# Shaping a minibinder for a Terriglobia endonuclease domain

The surface this binder covers combines an N-terminal loop, a pair of short strand segments, a central loop and one face of a helix, mixing hydrophobic patches with acidic side chains. It belongs to a putative restriction endonuclease domain-containing protein from Terriglobia. The binder has 70 residues and three helices.

Target sequence: MAALPDLITVEQFRQMPDDGRAYELHHGEVVEVTRPKAKHYHLQRRLVRLLEHRLAAFGEVGMEFPYRPVPEFDFRVADVAVVAQARYGQIDPEDNLRGAPELVIEVKSPSNTNRKLRELASLSLANGGWEFWIVDIVATSVTVVHRDGSSSHFHAPQTLSLAAFGGEELPVAEIFG

Starting binder: MITPSEFAARFRALNARGRPGDSEAYEELLAEGFESFPDPPADEDPSLPFEVRFNVRYLAEVRATRERRR

The two are predicted to dock like this:
Amino acid sequence: MAALPDLITVEQFRQMPDDGRAYELHHGEVVEVTRPKAKHYHLQRRLVRLLEHRLAAFGEVGMEFPYRPVPEFDFRVADVAVVAQARYGQIDPEDNLRGAPELVIEVKSPSNTNRKLRELASLSLANGGWEFWIVDIVATSVTVVHRDGSSSHFHAPQTLSLAAFGGEELPVAEIFG
Amino acid sequence: MITPSEFAARFRALNARGRPGDSEAYEELLAEGFESFPDPPADEDPSLPFEVRFNVRYLAEVRATRERRR
């Protein structure tokens, strides 16, 4: 049964036939997404390693992490996510995280433009996110978007604060190697 | 007519419930939102909390999606 006449719900999205392509659900609209190329994937793995070490007491660090920021109408996959341990442990094994991870990190790409990332940041931060990071491989920079909608920009030799998550600072240079 | 804060509170409550049959409750709330905010601006009242402003903008995305599917 459809939740609304003209919108696709996450329940309906999950019932769609598998055609081998990657999809997300954006405000009730099915959107095809691209899979990462090697450079993008390697950066994601590096971020997971760096954050797992620093945030072990806070919670789980995931790669390609699915979540439901507006549970009825949104299904998104984060490049990297950090979820508080209690919330992570409560995820129904037959479902996905409802709301957004406390930290979502997205690596910028041609298919994942600044406009799309700003929209995703707003969605995440309005639905349980504490911070949203945009990682720019070309500029070798990190933008941290805060709950109030403001942004902070970092590049080497600066460091990123992980204080909100109880972690030690992370030098930007370590992200880009 | 509902305020941005009332819409946001009710929307968050529905999102937190996640119950079967919520479609009617969502439809009713969205209809109230469409009536109350027929053309919500990209820049909203900065005195409102971010999540309240976001929920009104999200309504615009839902409206656009419904129009494309009609």
């Amino acid at each position: 049964m459809a939740a609304l006449p003209d919108l696709i719900t996450v329940e309906q999205f999950r019932q769609m036939p598998d055609d081998g392509r990657a999809y997300e659900l954006h405000h009730g609209e099915v959107v095809e997404v691209t899979r990462p190329k090697a450079k993008h994937y390697h950066l994601q793995r590096r971020l997971v390693r760096l954050l797992e070490h620093r945030l072990a007491a806070f919670g789980e660090v995931g790669m390609e992490f699915p979540y439901r920021p507006v549970p009825e109408f949104d299904f998104r996959v984060a490049d990297v996510a950090v979820v508080a341990q209690a919330r992570y442990g409560q995820i129904d094994p037959e479902d996905n995280l409802r709301g957004a991870p406390e930290l979502v990190i997205e690596v910028k790409s041609p298919s994942n433009t600044n406009r799309k990332l700003r929209e995703l940041a707003s969605l995440s931060l309005a639905n349980g996110g504490w911070e949203f990071w945009i990682v720019d491989i070309v500029a070798t920079s990190v933008t941290v978007v805060h709950r109030d909608g403001s942004s902070s920009h970092f590049h080497a030799p600066q460091t990123l604060s992980l204080a909100a998550f109880g972690g030690e600072e992370l030098p930007v240079a370590e992200i880009f190697g | 007519m509902i305020t941005p804060s009332e819409f946001a509170a009710r929307f968050r409550a529905l999102n937190a419930r996640g119950r079967p049959g919520d479609s009617e409750a969502y439809e009713e709330l969205l209809a109230e939102g469409f009536e109350s905010f027929p053309d919500p601006p990209a820049d909203e009242d900065p005195s409102l909390p971010f999540e309240v402003r976001f929920n009104v903008r999200y309504l615009a995305e839902v409206r656009a999606t419904r129009e494309r599917r009609r």

All structures and outcomes here come from computer prediction, with nothing measured at the bench. Each variant edits the best design so far, initially the starting binder, and is compared with it.

## The middle of the binder's helix 3

What does S23E + Y58K do?

Prediction: Computed binding goes down sharply. Binder Tyr58, in helix 3, sits against target His27, Val70 and Leu123 and hydrogen-bonds to Asp74, while binder Ser23, in helix 2, only grazes Leu4. The variant cannot be placed reliably. Lysine could pair with Asp74, but probably fills the site less well than a ring.

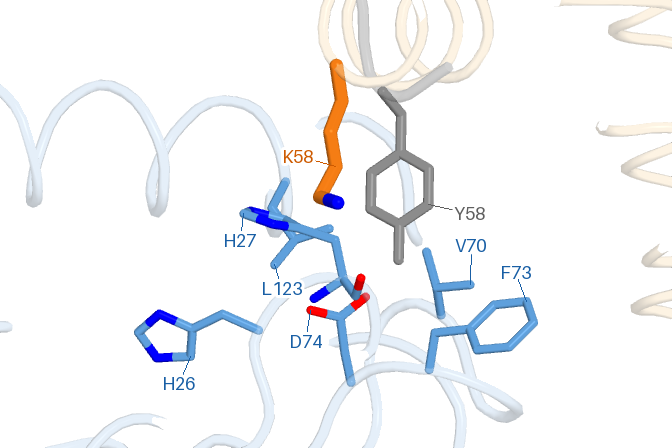
Y58K overlaid on the earlier pose near target His27, Val70, Asp74 and Leu123, with the old side chain gray, the new one orange and target residues blue. In every panel, a dashed line is a polar contact in that particular model; only those that persist from model to model count as bonds in the text.

How does E27L + F50D + Y58I fare?

Prediction: It is a far poorer predicted binder. Binder Glu27 originally touches target Leu4, and Phe50 covers Ser122, Leu125 and Ala126. The new arrangement is uncertain. Aspartate brings charge to a largely nonpolar patch, and isoleucine lacks Tyr58's ring and hydroxyl, so either could contribute.

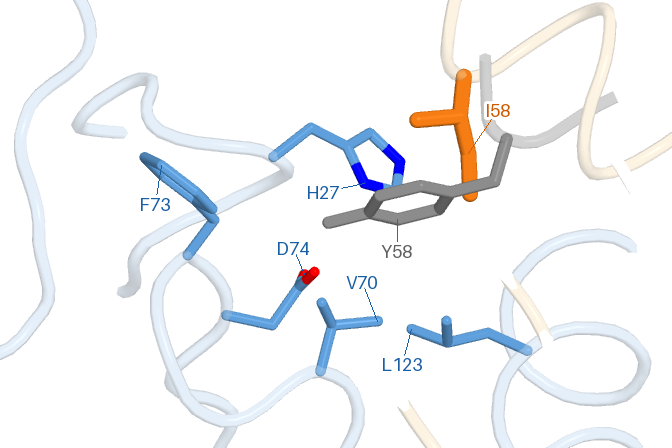
Y58I beside target His27, Val70, Asp74 and Leu123.

## The target's N-terminal loop and helix face

What follows from F34H + R66I?

Prediction: Computed binding drops steeply. Binder Arg66, late in helix 3, lies against target Asp6 and Leu7, whereas Phe34 in helix 2 has no lasting target contact. No dependable complex emerges, and the contacts cannot show which edit is responsible.

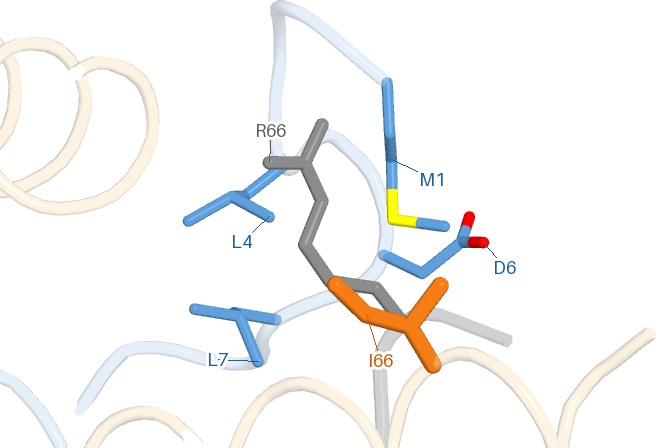
R66I near target Leu4, Asp6 and Leu7.

What is the effect of F11M + L30Q?

Prediction: The variant is a much poorer predicted binder. Binder Phe11, in helix 1, rests on target Val70, and Leu30, in helix 2, on Leu4. Its position is now unresolved. Flexible methionine and polar glutamine may suit these hydrophobic partners less well.

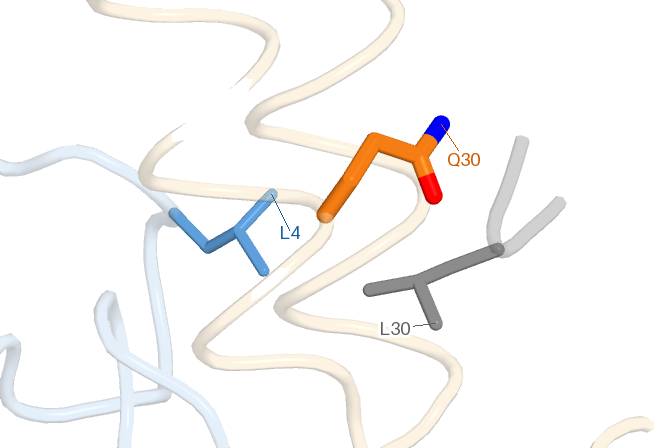
L30Q overlaid on the earlier pose beside target Leu4.

Where does F54V + E61D + R68K lead?

Prediction: Computed binding falls a long way. Along the binder's helix 3, Phe54 covers target Ser122, Leu123 and Ala126, Glu61 touches His27, and Arg68 forms a salt bridge with Glu29. The variant has no trustworthy placement. Charges are preserved, but every replacement is shorter, so lost reach is a plausible cause.

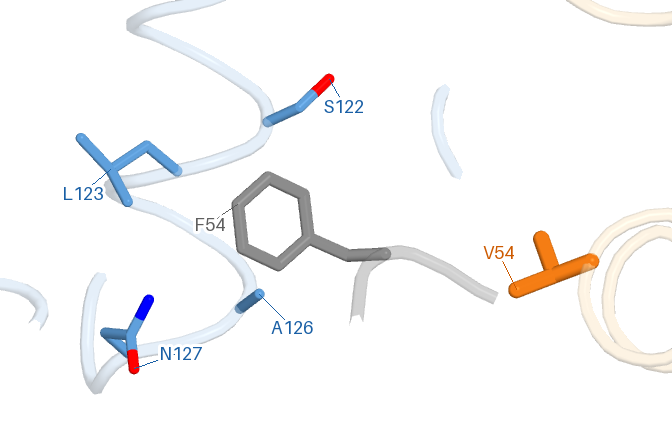
F54V overlaid on the earlier pose near target Ser122, Leu123 and Ala126.

What happens with N15M + E51M + R69K?

Prediction: The result is a far poorer predicted binder. Binder Asn15 meets target Pro71, Glu51 meets Ala126, and Arg69 touches Ile8 and hydrogen-bonds to the Asp6 backbone. How the variant docks is unclear. Methionine cannot replace the polar groups it removes, and lysine offers fewer hydrogen-bonding options than arginine.

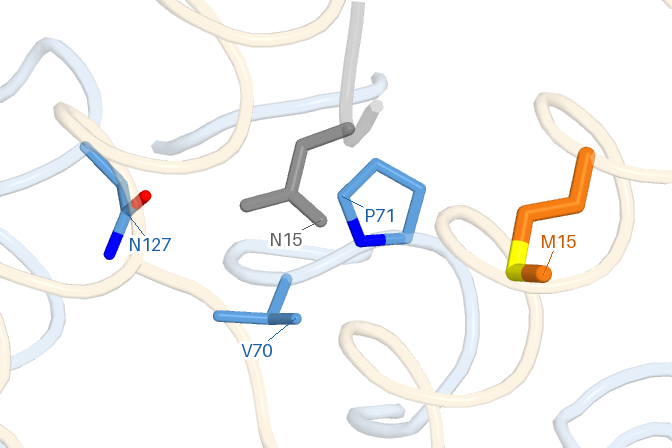
N15M overlaid on the earlier pose near target Val70, Pro71 and Asn127.

What does L30F + F34L + R66I change?

Prediction: Computed binding goes up, and these edits are carried forward. Binder residue 30 trades target Leu4 for Leu7 and Phe73, hydrophobic partners well suited to a ring. Leu34 brushes Leu4, and residue 66 shifts from Asp6 and Leu7 to Pro5.

Elsewhere, binder Asn15 reaches target Val70 and hydrogen-bonds to Asn127, the Ser23 backbone bonds to Glu72, and Phe50 leaves its patch on the target helix. No single edit can take the credit, but R66I is evidently tolerated here, which casts suspicion on F34H in the earlier pairing.

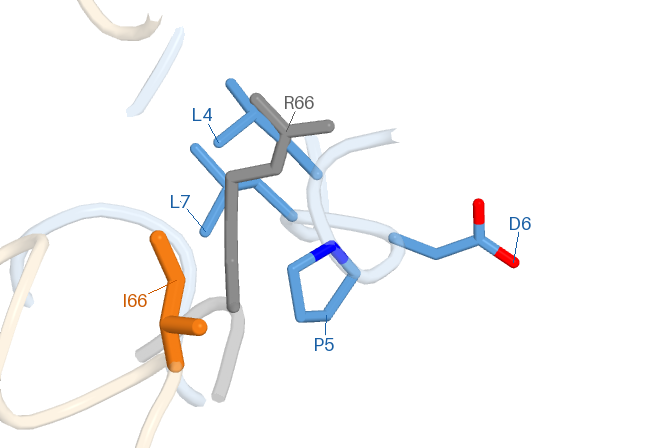
R66I beside target Leu4, Pro5, Asp6 and Leu7.

## The aromatic core and its polar rim

How does F50A + Y58K compare?

Prediction: Computed binding goes down heavily. In the best design so far, binder Phe50 lies against target Asp148 and Gly149, while Tyr58 keeps its original partners. Without both rings, the docking is uncertain. Y58K has now done badly alongside different edits, suggesting that a positive charge near Asp74 cannot replace tyrosine.

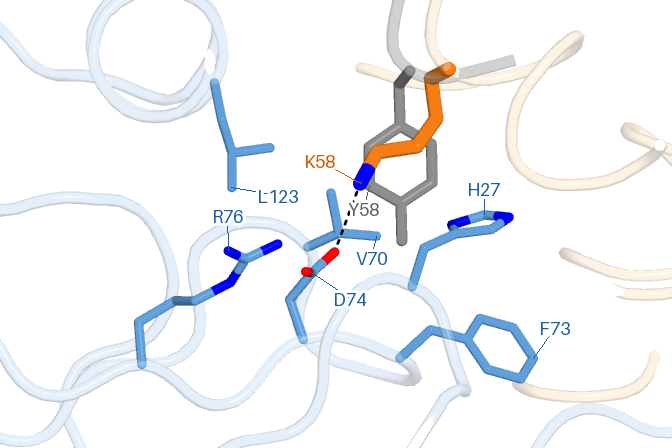
Y58K among target His27, Val70, Asp74 and Leu123.

What comes of N15R + S23E?

Prediction: This is a much poorer predicted binder, with no reliable placement. Binder Asn15 fits against target Val70 and Pro71 and bonds to Asn127, a spot where arginine may be too long. Binder Ser23 lies against target Glu72, so a glutamate there could be repelled.

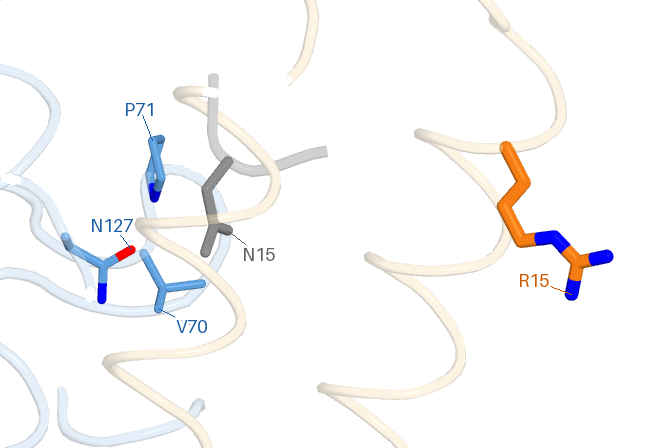
N15R overlaid on the earlier pose near target Val70, Pro71 and Asn127.

What about F30H + E61D?

Prediction: Computed binding declines sharply. Binder Phe30 contacts target Leu7 and Phe73, while Glu61 touches His27 near the like-charged Glu119. The new contacts cannot be established. Histidine, like glutamine before it, puts polarity at position 30, which probably needs a hydrophobic side chain, although the shortened acid at 61 may also matter.

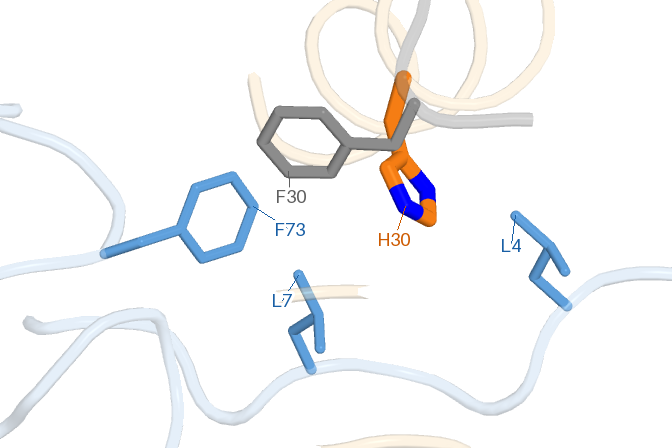
F30H near target Leu4, Leu7 and Phe73.

What does F54V + Y58R yield?

Prediction: It yields a far poorer predicted binder. Binder Phe54 now spans target Ser122, Leu125, Ala126 and Gly149, one helical turn from Tyr58. No convincing complex forms once both are replaced. Valine probably covers too little, and arginine's charge may not make up for the aromatic packing lost beside Val70 and Leu123.

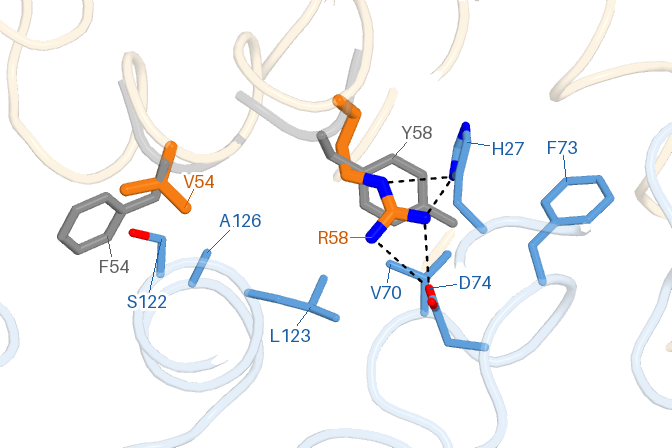
Y58R and F54V near target His27, Val70, Asp74, Ser122, Leu123 and Ala126.

## Around the target's Leu7, His27 and Ala126

How does E27L + P40I perform?

Prediction: Computed binding goes up, and both edits are kept. Binder residue 27, in helix 2, exchanges a glutamate against target Leu4 for a leucine against Leu7, a more natural hydrophobic pairing. Loop residue 40 has no persistent target contact before or after, so any contribution from it is presumably indirect. The earlier loss involving E27L more likely reflects its companion edits.

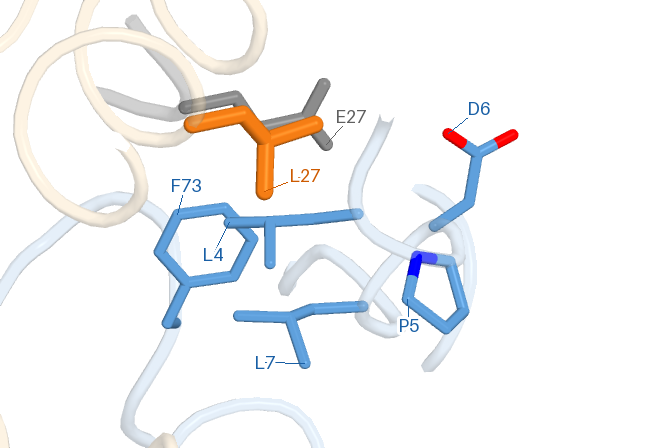
E27L near target Leu4, Leu7 and Phe73.

What results from L27I + Y58F?

Prediction: The variant is a much poorer predicted binder. Binder Ile27 retains target Leu7 and adds Leu4. Phe58 still meets His27, Val70 and Leu123, but loses the contact and hydrogen bond with Asp74. The missing hydroxyl is the likeliest explanation, though isoleucine's lower preference for helices could contribute.

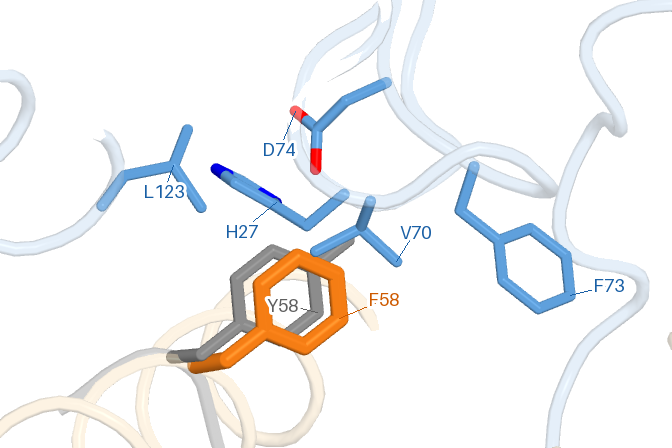
Y58F among target His27, Val70, Asp74 and Leu123.

What difference does R57T + E61H make?

Prediction: Computed binding goes down. Binder Arg57, in helix 3, touches target Glu119 and hydrogen-bonds to Ser122, while threonine holds neither. His61 contacts His27 and Glu119, removing the like-charge pairing but also Glu61's salt bridge to target Arg115. Binder Thr65 loses a hydrogen bond to Glu29 too. These polar losses seem to outweigh any relief from repulsion.

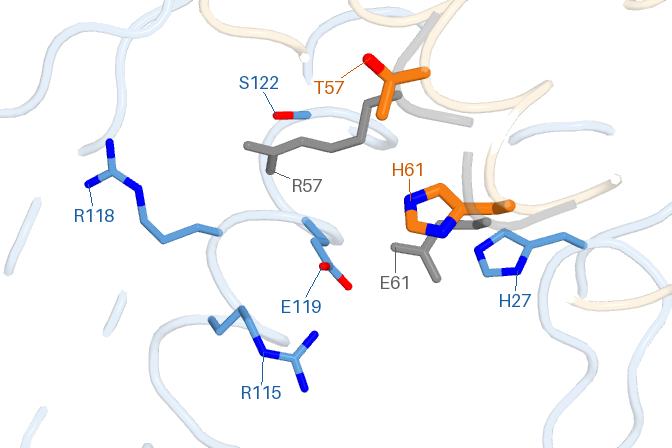
E61H and R57T near target His27, Arg115, Glu119 and Ser122.

What happens with A16E + N55A?

Prediction: The variant is a better predicted binder, and both edits are kept. Binder residue 16, in helix 1, makes no steady contact in either form, and residue 55, in helix 3, gives up a faint touch on target Ala126. Binder Phe50 returns from Asp148 to Ser122, Leu125 and Ala126, while Phe54 loses Leu125 and Asn15 loses its bond to Asn127. Alanine may steady helix 3, but the edited residues' own contacts do not explain the gain.

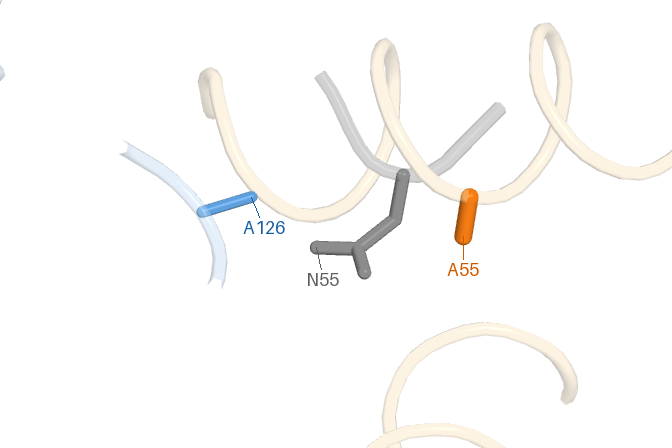
N55A beside target Ala126.

## The whole interface

The best design overall carries A16E + E27L + L30F + F34L + P40I + N55A + R66I. It is a far better predicted binder than the starting design, and its interface is modelled with confidence.

Final binder: MITPSEFAARFRALNERGRPGDSEAYLELFAEGLESFPDIPADEDPSLPFEVRFAVRYLAEVRATIERRR

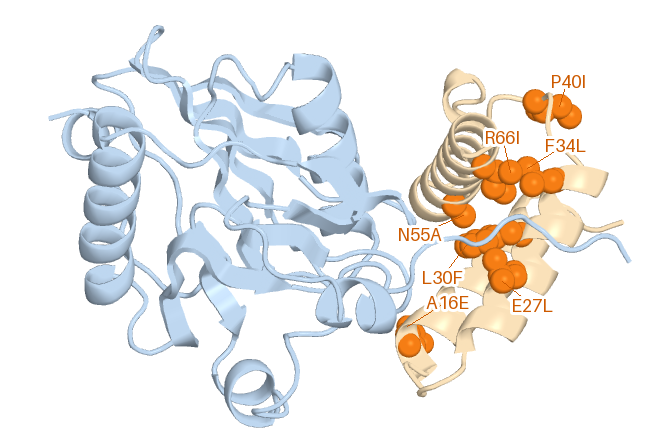
The final complex, with the target pale blue, the binder pale orange and side chains that differ from the start as orange spheres.

Because edits came in groups, single-position preferences remain inferences. The predictions favor tyrosine at binder position 58, its ring against target His27, Val70 and Leu123 and its hydroxyl bonded to Asp74. They also favor large aromatics at 50 and 54 over the target helix, and hydrophobic side chains at 27, 30 and 66 against target Leu4, Pro5, Leu7 and Phe73. Binder Phe11 and Tyr26 cover target Val70.

At the rim, they favor compact Asn15 and Ser23 along the target's central loop, with long, charged side chains on the binder's helix 3: Arg57 toward target Ser122, Glu61 toward His27, Arg68 toward Glu29 and Arg69 toward the Asp6 backbone. They argue against replacing Tyr58, shrinking Phe50 or Phe54, putting polar groups at 30 or 34, adding an acid beside target Glu72, and shortening those charged side chains.